Designing a minibinder for a glyoxalase/extradiol ring-cleavage dioxygenase

The surface this binder covers on its target, a glyoxalase/extradiol ring-cleavage dioxygenase, takes in one face of a helix, several asparagine-rich loops and parts of the nearby strands. All structures and outcomes here are computed, and none is measured.

The target sequence is: MRPFHLALPCANLQETRAFYTNVLGCKVGREDETWVDLDLFGHQLVFHYCGGAVLEQYFNPVDKHQVPMPHFGVILKPQQFDELAARLRGNVNFVIEPCRRFKGTPGEQDTMFFHDNNGYALEFKAFEDDRFIFEPFVD

The starting binder, 73 residues long, is: SEYTLEEVSAMARVRGFLEQQEMQGYKGVTGEDMAKMERLRVLAERLANPAALTEQEMAQIAAEMNRILAQLQ

Computed backbone of the complex, before any changes:
């Protein structure tokens, strides 16, 4: 598998670095005065300080919830999800607290949704059966 | 000096809370609650710009942020 790459502007570089390292447990890759590379579960996430600008956030009604857009994250193995969720408890403001969905179906998964220090939304998921990452959830 | 876990967590939780209140149009929020939220904004901004702060002052600001946030939840 080839790593995904995402670059985002951030409001405060040192604060963002600290959030992703101290709160999420990411390791820093390369860094400079105005940017930092982070190892987000094997994917390259880069933050740039661009005069304090951040991307605008929208809300989209999905399944009777206001889902923040854009959002990003990683589909984790179940154990990785549980470890991250435990690490995040009491340390972030959850939009959707870690919960199990679609129990007893092929699409059975854990999900959680929270904001980073910039207001960007992160969603992490874990499937009970990874074959269904791309399979339809309907019987 | 780098931020501690408590300091960065406090900033993230406060900003997430304030964003959610703004999204909801401050529905059901009292004037006393608004004053507390304004205090949180000031504290988060101070902690985000630590050049004039000691490590002790940073920890004190984060602790105050947590105390005020608990009063709002």
């Amino acid at each position: 598998m080839r790593p995904f790459h995402l670059a985002l502007p951030c409001a405060n570089l040192q604060e963002t670095r600290a959030f992703y390292t101290n709160v999420l447990g990411c390791k820093v890759g390369r860094e400079d005065e105005t940017w930092v590379d982070l190892d987000l579960f094997g994917h390259q996430l880069v933050f740039h300080y661009c005069g304090g600008a951040v991307l605008e956030q929208y809300f989209n009604p999905v399944d009777k919830h206001q889902v923040p857009m854009p959002h990003f994250g990683v589909i984790l193995k179940p154990q990785q999800f549980d470890e991250l969720a435990a690490r995040l408890r009491g340390n972030v403001n959850f939009v959707i607290e870690p919960c199990r969905r679609f129990k007893g179906t092929p699409g059975e998964q854990d999900t959680m949704f929270f904001h980073d220090n910039n207001g960007y939304a992160l969603e992490f998921k874990a499937f009970e059966d990874d074959r269904f990452i791309f399979e339809p959830f309907v019987d | 000096s780098e931020y501690t876990l408590e300091e960065v967590s406090a900033m993230a939780r406060v900003r997430g809370f304030l964003e959610q209140q703004e999204m909801q149009g401050y529905k059901g929020v009292t004037g006393e609650d608004m004053a507390k939220m304004e205090r949180l904004r000031v504290l988060a901004e101070r902690l985000a710009n630590p050049a004039a702060l000691t490590e002790q002052e940073m920890a004190q600001i984060a602790a105050e942020m947590n105390r005020i946030l608990a009063q709002l939840q």

The binder works mainly through its first helix and the loop leading into it. Its Y3, L5, V8, M11, A12 and R15 lie along the target helix, while its S9, R13 and Q20 meet the target loop from G90 to N93. Binder E19 rests against target G119, binder M23 against target F59, and binder A48, in the second helix, makes a backbone hydrogen bond to target N12. Each mutant is built on the current lead, the best design so far, and compared with it. All swaps are in the binder.

Would V8Y be a gain or a loss for binding? A large loss is predicted. In the first helix, V8 sits against target A18 and F19, but with tyrosine there the binder has no reliable placement. The ring is probably too bulky for the space between the two helices. The starting design remains the current lead.

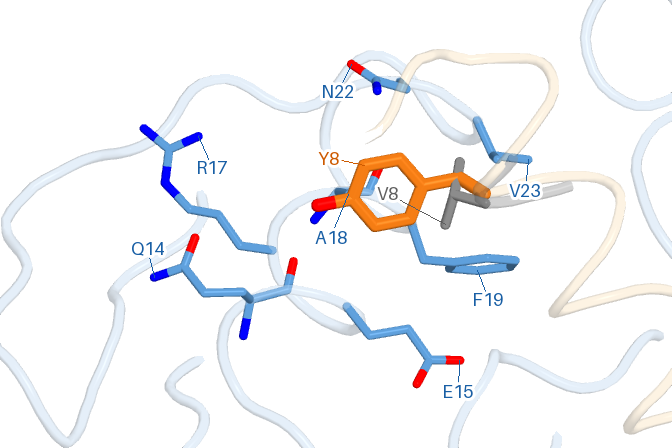
V8Y is overlaid on the earlier pose near target A18 and F19, with the old side chain gray, the new one orange and target residues blue. Dashes in these pictures mark polar contacts in a single prediction; the text counts only contacts that most of the models share.

How does binding shift, if at all, with L5A? It shifts sharply downward in the prediction. L5, early in the first helix, leans on target N22 and V23, and the alanine mutant finds no convincing bound position. A methyl group likely cannot reach far enough to cover the nonpolar V23 as leucine does, so L5 stays.

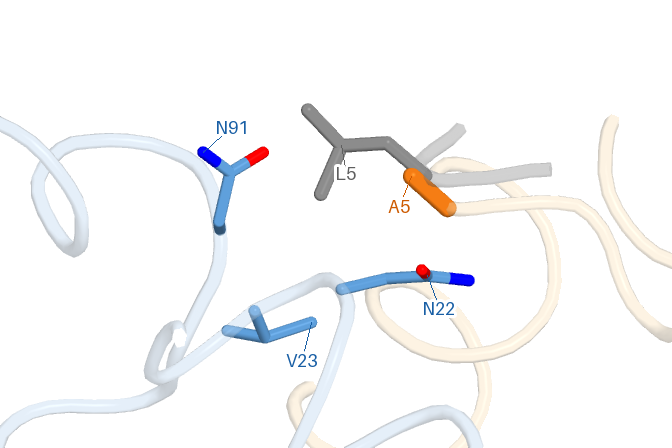
L5A is shown beside target N22, V23 and N91.

Is there reason to worry about pairing V8A with E55D? No, predicted binding improves greatly. Binder A8 still touches target A18 but gives up F19, and binder Q24 gains a contact with target F59. Position 55, in the third helix, has no lasting target contact with either side chain. A smaller residue at 8 may let the helix settle more comfortably, which would also fit the tyrosine result, but neither swap is tested alone. Both are carried into the new current lead.

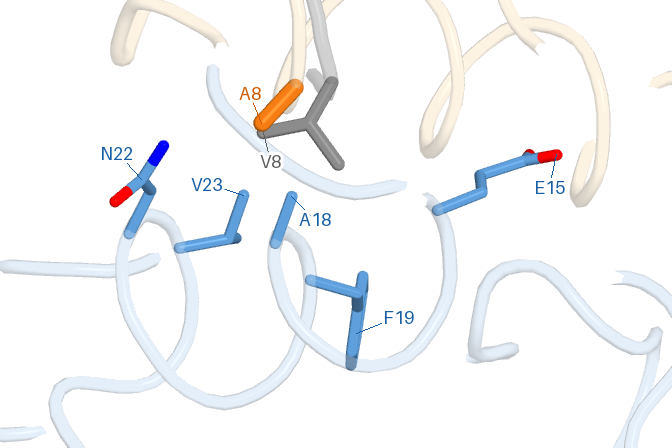
V8A is shown facing target A18 and F19.

Is the Y3Q mutant predicted to be the better binder? No, it is predicted to be much worse. Y3, in the opening loop, lies against target Q14 and A18 and makes a backbone hydrogen bond to target N22. With glutamine, the binder's position becomes uncertain. Glutamine could make the same backbone bond, so the missing ring is the likelier cause. The swap is dropped.

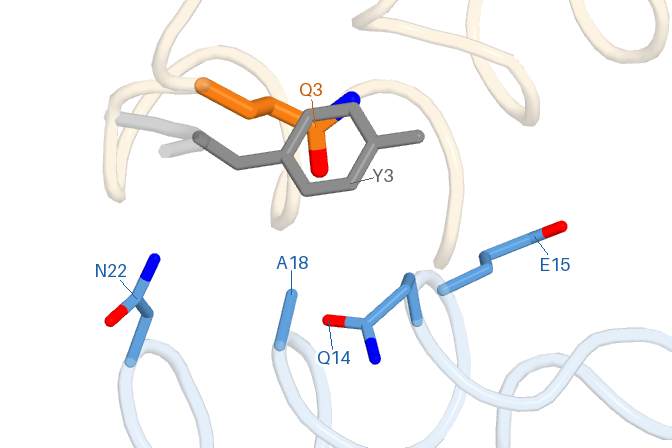
Y3Q is overlaid on the earlier pose near target Q14, A18 and N22.

What is the effect of Y3N together with R13L? Strongly unfavourable: modelled binding suffers, and no dependable complex emerges. Asparagine removes the ring from beside target Q14 and A18. Leucine replaces a first-helix arginine that hydrogen-bonds to the backbone of target G90 and lies along N91 and V92, and a leucine side chain cannot donate such a bond. Either change could be responsible, and neither is kept.

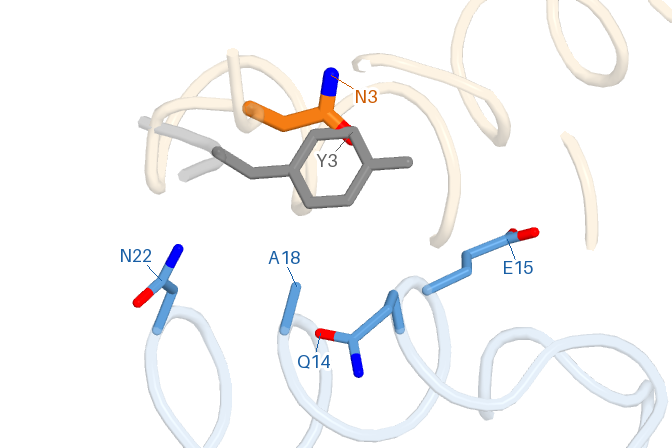
Y3N is overlaid on the earlier pose beside target Q14, A18 and N22.

Would M23Q be a gain or a loss? Neither, as predicted binding stays about level. M23, late in the first helix, touches target Q57, Y58 and F59, whereas glutamine touches only F59. The contacts of binder L5 with target V23 and binder Q24 with target F59 also disappear. These losses cost little, suggesting some tolerance at position 23. The current lead keeps methionine.

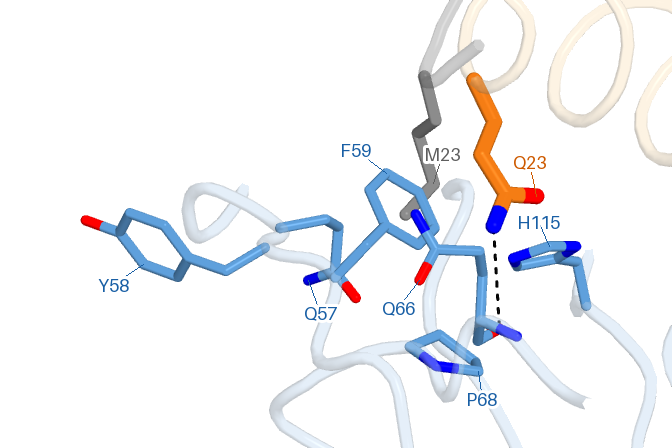
M23Q is shown with target Q57, Y58 and F59.

Which way, if any, does binding move with R13Y and G16N? It is predicted to move far downward. In the current lead, R13 holds the target loop at G90 to V92, and G16, a helical turn along, makes a backbone hydrogen bond to target N93. The mutant cannot be placed with confidence. Tyrosine may fail to reproduce arginine's bond, and asparagine may crowd a close approach that glycine allows, but this pair cannot separate the two. Both are discarded.

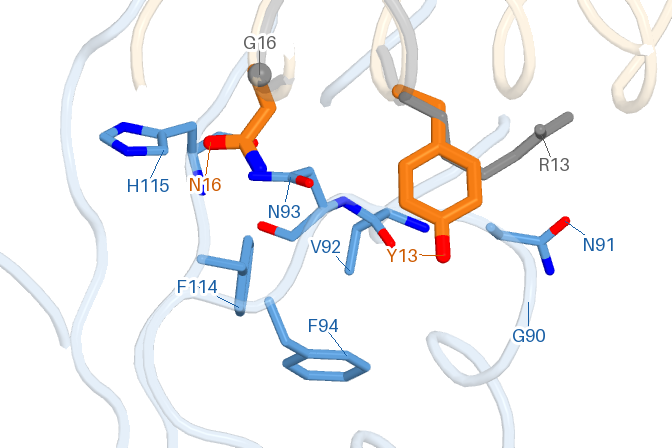
R13Y and G16N are overlaid on the earlier pose along target G90 to N93.

Should L5S combined with A12I be a concern? Yes, binding is predicted to worsen greatly, and the bound arrangement is no longer well defined. Serine puts a short polar group where leucine covers target N22 and V23. Isoleucine adds branched bulk in the first helix where alanine meets target F19. One may leave a gap and the other may overfill its space, though their shares are unknown. The current lead stands.

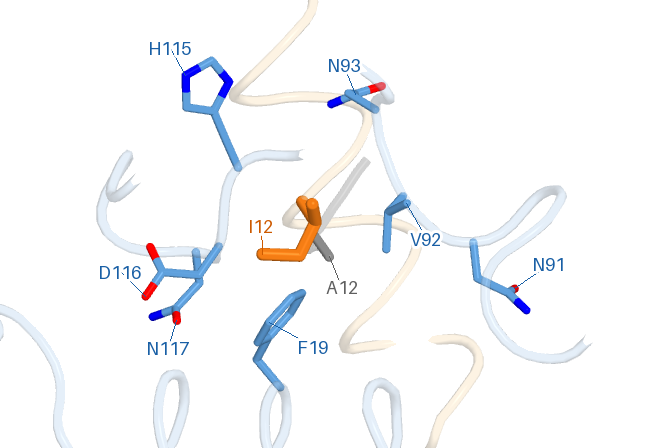
A12I is shown among target F19, V92 and N117.

Does R13Y alone make a better binder? No, it is predicted to make a much poorer one, with no settled position on the target. This swap is therefore damaging even with binder G16 intact. Arginine's flexible stem can follow target N91 and V92 while its tip bonds to the G90 backbone, a geometry that a rigid ring probably cannot match. R13 stays.

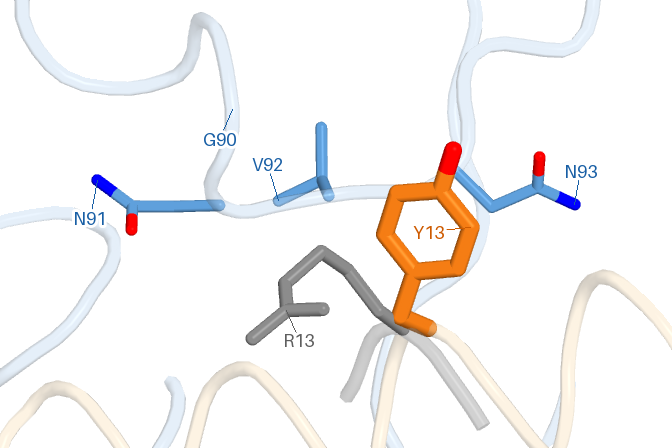
R13Y is shown against target G90, N91 and V92.

How would you describe the effect of T4S with R13T? Very unfavourable for predicted binding. T4, in the opening loop, only grazes target N22, while R13 is closely engaged with target G90 to V92. The mutant has no trustworthy placement. Threonine is probably too short to stand in for arginine, although a contribution from T4S cannot be excluded. Neither swap goes forward.

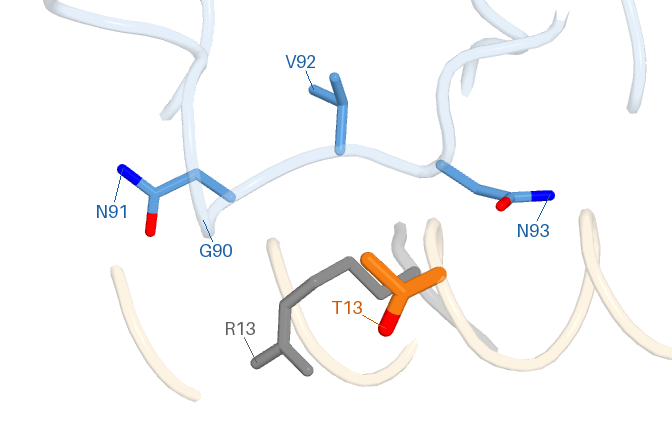
R13T is shown next to target G90, N91 and V92.

Would L5M plus A48R be a gain or a loss? A predicted loss. Methionine keeps the contact with target N22 but trades V23 for N91. Arginine at 48 retains the backbone bond to target N12 and adds a salt bridge to target E15. Meanwhile, binder R15 loses its own bridge to E15 and turns to target N118, which suggests the two arginines compete. Binder Y3 gains contact with target E15, but binder S9 loses a hydrogen bond to target N91 and binder E19 leaves target G119. A new salt bridge need not be a net benefit, and the pair is dropped.

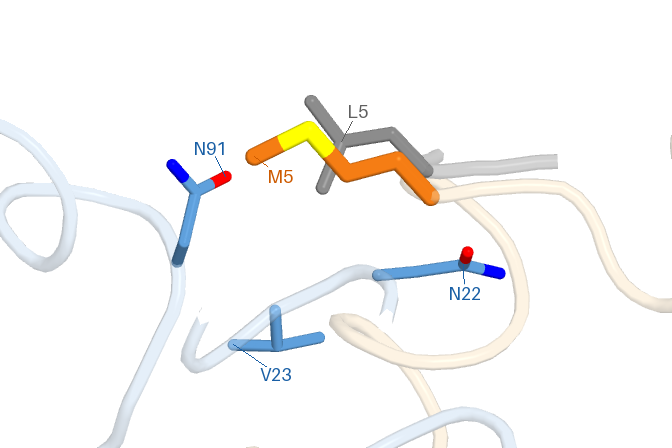
L5M is shown with target N22, V23 and N91.

Does binding shift with Q20E? It shifts downward in the prediction. Q20, in the first helix, only brushes target F59, N93, V95 and H115. Glutamate forms a hydrogen bond to N93, but binder M23 loses target Q57 and binder Q24 loses target F59. Partly shielding a negative charge from water may cost more than the bond returns. Q20 is retained.

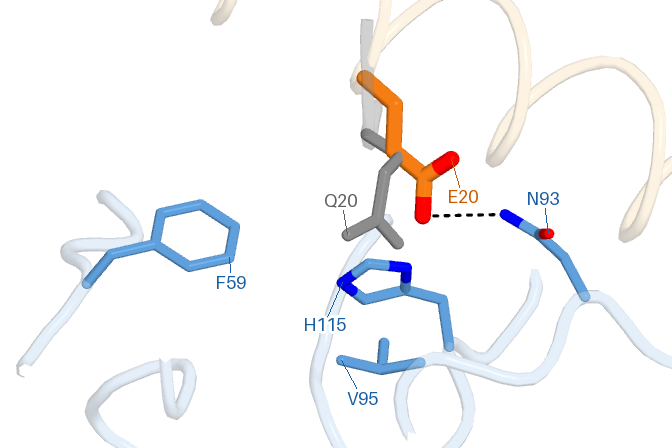
Q20E is shown among target F59, N93, V95 and H115.

Need we worry about Y3M with L5P? Yes, binding is expected to fall steeply. Y3 and L5 together cover target Q14, A18, N22 and V23, and without them no credible bound position appears. Methionine lacks the flat ring, while proline lacks leucine's reach and may distort the start of the helix. The result cannot be assigned to either alone, and both are rejected.

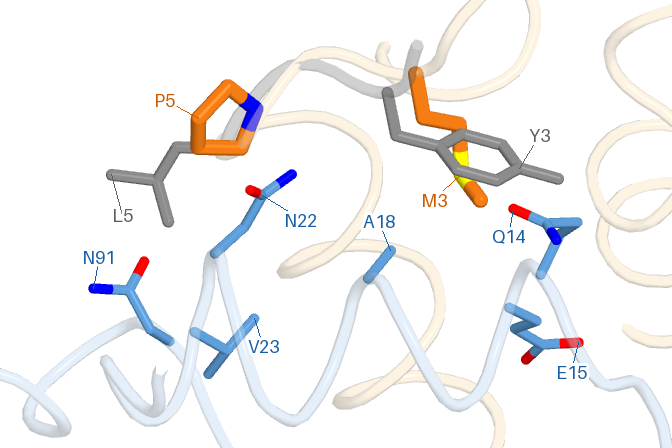
Y3M and L5P are overlaid on the earlier pose near target Q14, A18, N22 and V23.

Is E19R predicted to give the better binder? Yes, it is predicted to bind better. At this first-helix position, glutamate contacts only target G119. Arginine keeps that contact and extends to target Q57 and H115, although binder Q24 loses target F59. No new salt bridge appears, so the longer side chain plausibly helps by covering more surface. E19R joins V8A and E55D in the current lead.

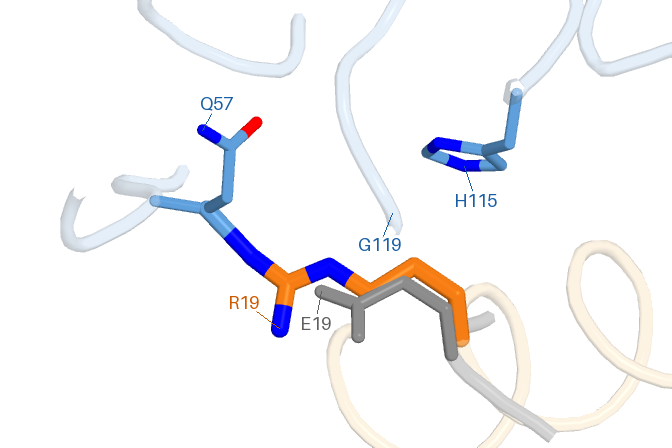
E19R is shown with target Q57, H115 and G119.

What effect do S9T and R15K have together? A very unfavourable one, as computed binding drops a long way. Both sit in the first helix. S9 hydrogen-bonds to the backbone and side chain of target N91, whereas threonine merely touches that residue, perhaps because its extra methyl misdirects the hydroxyl. Lysine preserves R15's salt bridge to target E15 and its contact with N117, and binder A12 gains target V23. The lost serine bonds are the more visible explanation, but S9T is not isolated. Neither swap is kept.

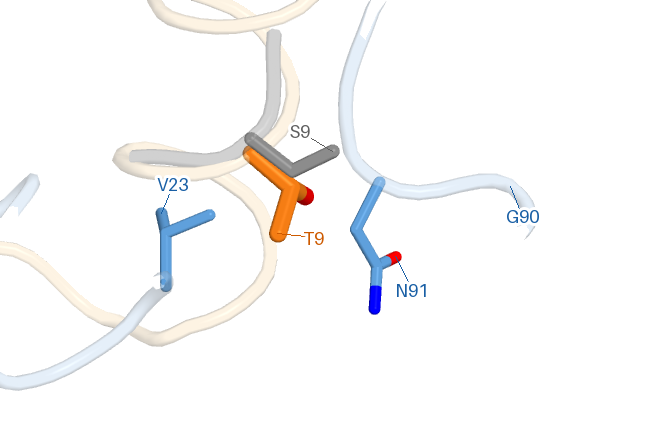
S9T is shown beside target V23, G90 and N91.

Would Y26N be a gain or a loss? Neither, with predicted binding about the same. Position 26 lies in a binder loop, and neither tyrosine nor asparagine makes sustained contact with the target, which probably explains the indifference. The current lead keeps Y26.

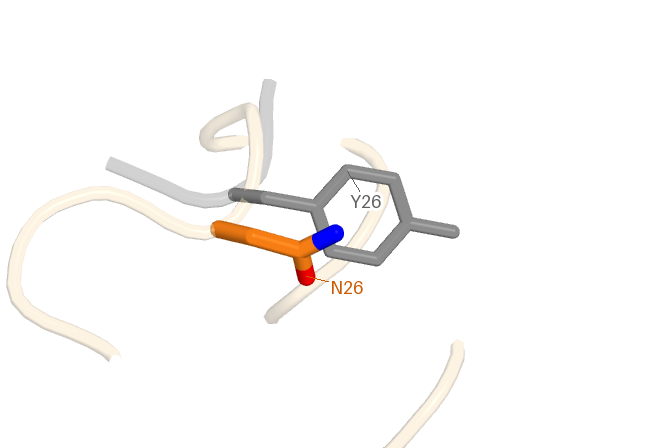
Y26N is shown with no target residue close enough to draw.

How does binding shift, if at all, with R15K and R19E? It is predicted to shift downward. Lysine here loses the salt bridge to target E15 and lies against N118 and G119. Glutamate at 19 gives up target Q57 and H115 and only skims N118 and G119. Binder Y3 and A12 gain contacts with target E15 and N117 respectively, but hydrogen bonds from binder S9 to target N91 and binder R13 to target G90 disappear. Undoing E19R likely contributes, while lysine's share is unclear. Both arginines stay.

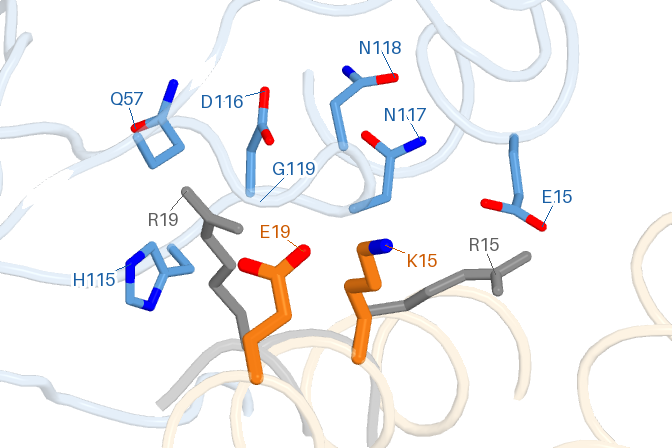
R15K and R19E are shown with target E15, Q57, H115, N118 and G119.

Is the mutant with Y3F and P50I the better binder? No, it is predicted to be comparable. Phenylalanine keeps the contacts with target Q14 and A18 and the backbone bond to N22, and adds target E15. In a binder loop, isoleucine at 50 rests against target Q14, which proline scarcely reaches. The result suggests that the ring at 3 matters more than its hydroxyl, although the two swaps could offset each other. Neither is adopted.

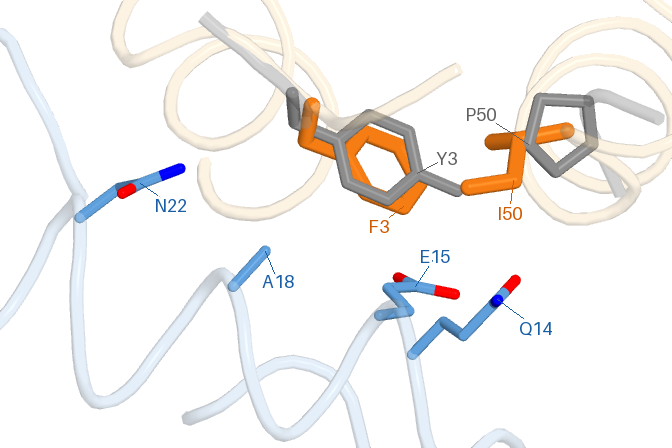
Y3F and P50I are shown near target Q14, E15, A18 and N22.

The best design overall carries V8A, E19R and E55D. It is predicted to bind far better than the start, and its interface is modelled with confidence.

Its sequence is: SEYTLEEASAMARVRGFLRQQEMQGYKGVTGEDMAKMERLRVLAERLANPAALTDQEMAQIAAEMNRILAQLQ

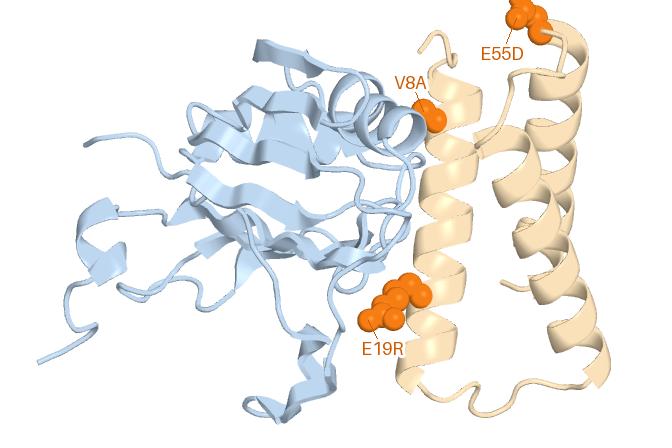
The whole final complex is shown with the target pale blue, the binder pale orange and the side chains that differ from the start as orange spheres.

Along the target helix, the predictions favour a binder with an aromatic ring at 3 over target Q14 and A18, leucine at 5 against V23, and small residues at 8 and probably 12, facing A18 and F19. At the target loop from G90 to N93, they favour arginine at binder position 13 and, on the evidence of paired swaps only, serine at 9 and glycine at 16. They also favour arginine at 15 paired with target E15, arginine at 19 reaching target Q57 and H115, and neutral glutamine over glutamate at 20.

Binder positions 23 and 26 appear more forgiving. The changes to avoid, by these predictions, are removing the ring at 3, shortening 5, putting a bulky ring at 8, replacing the arginine at 13, and adding contacts at the expense of the hydrogen bonds to target G90 and N91.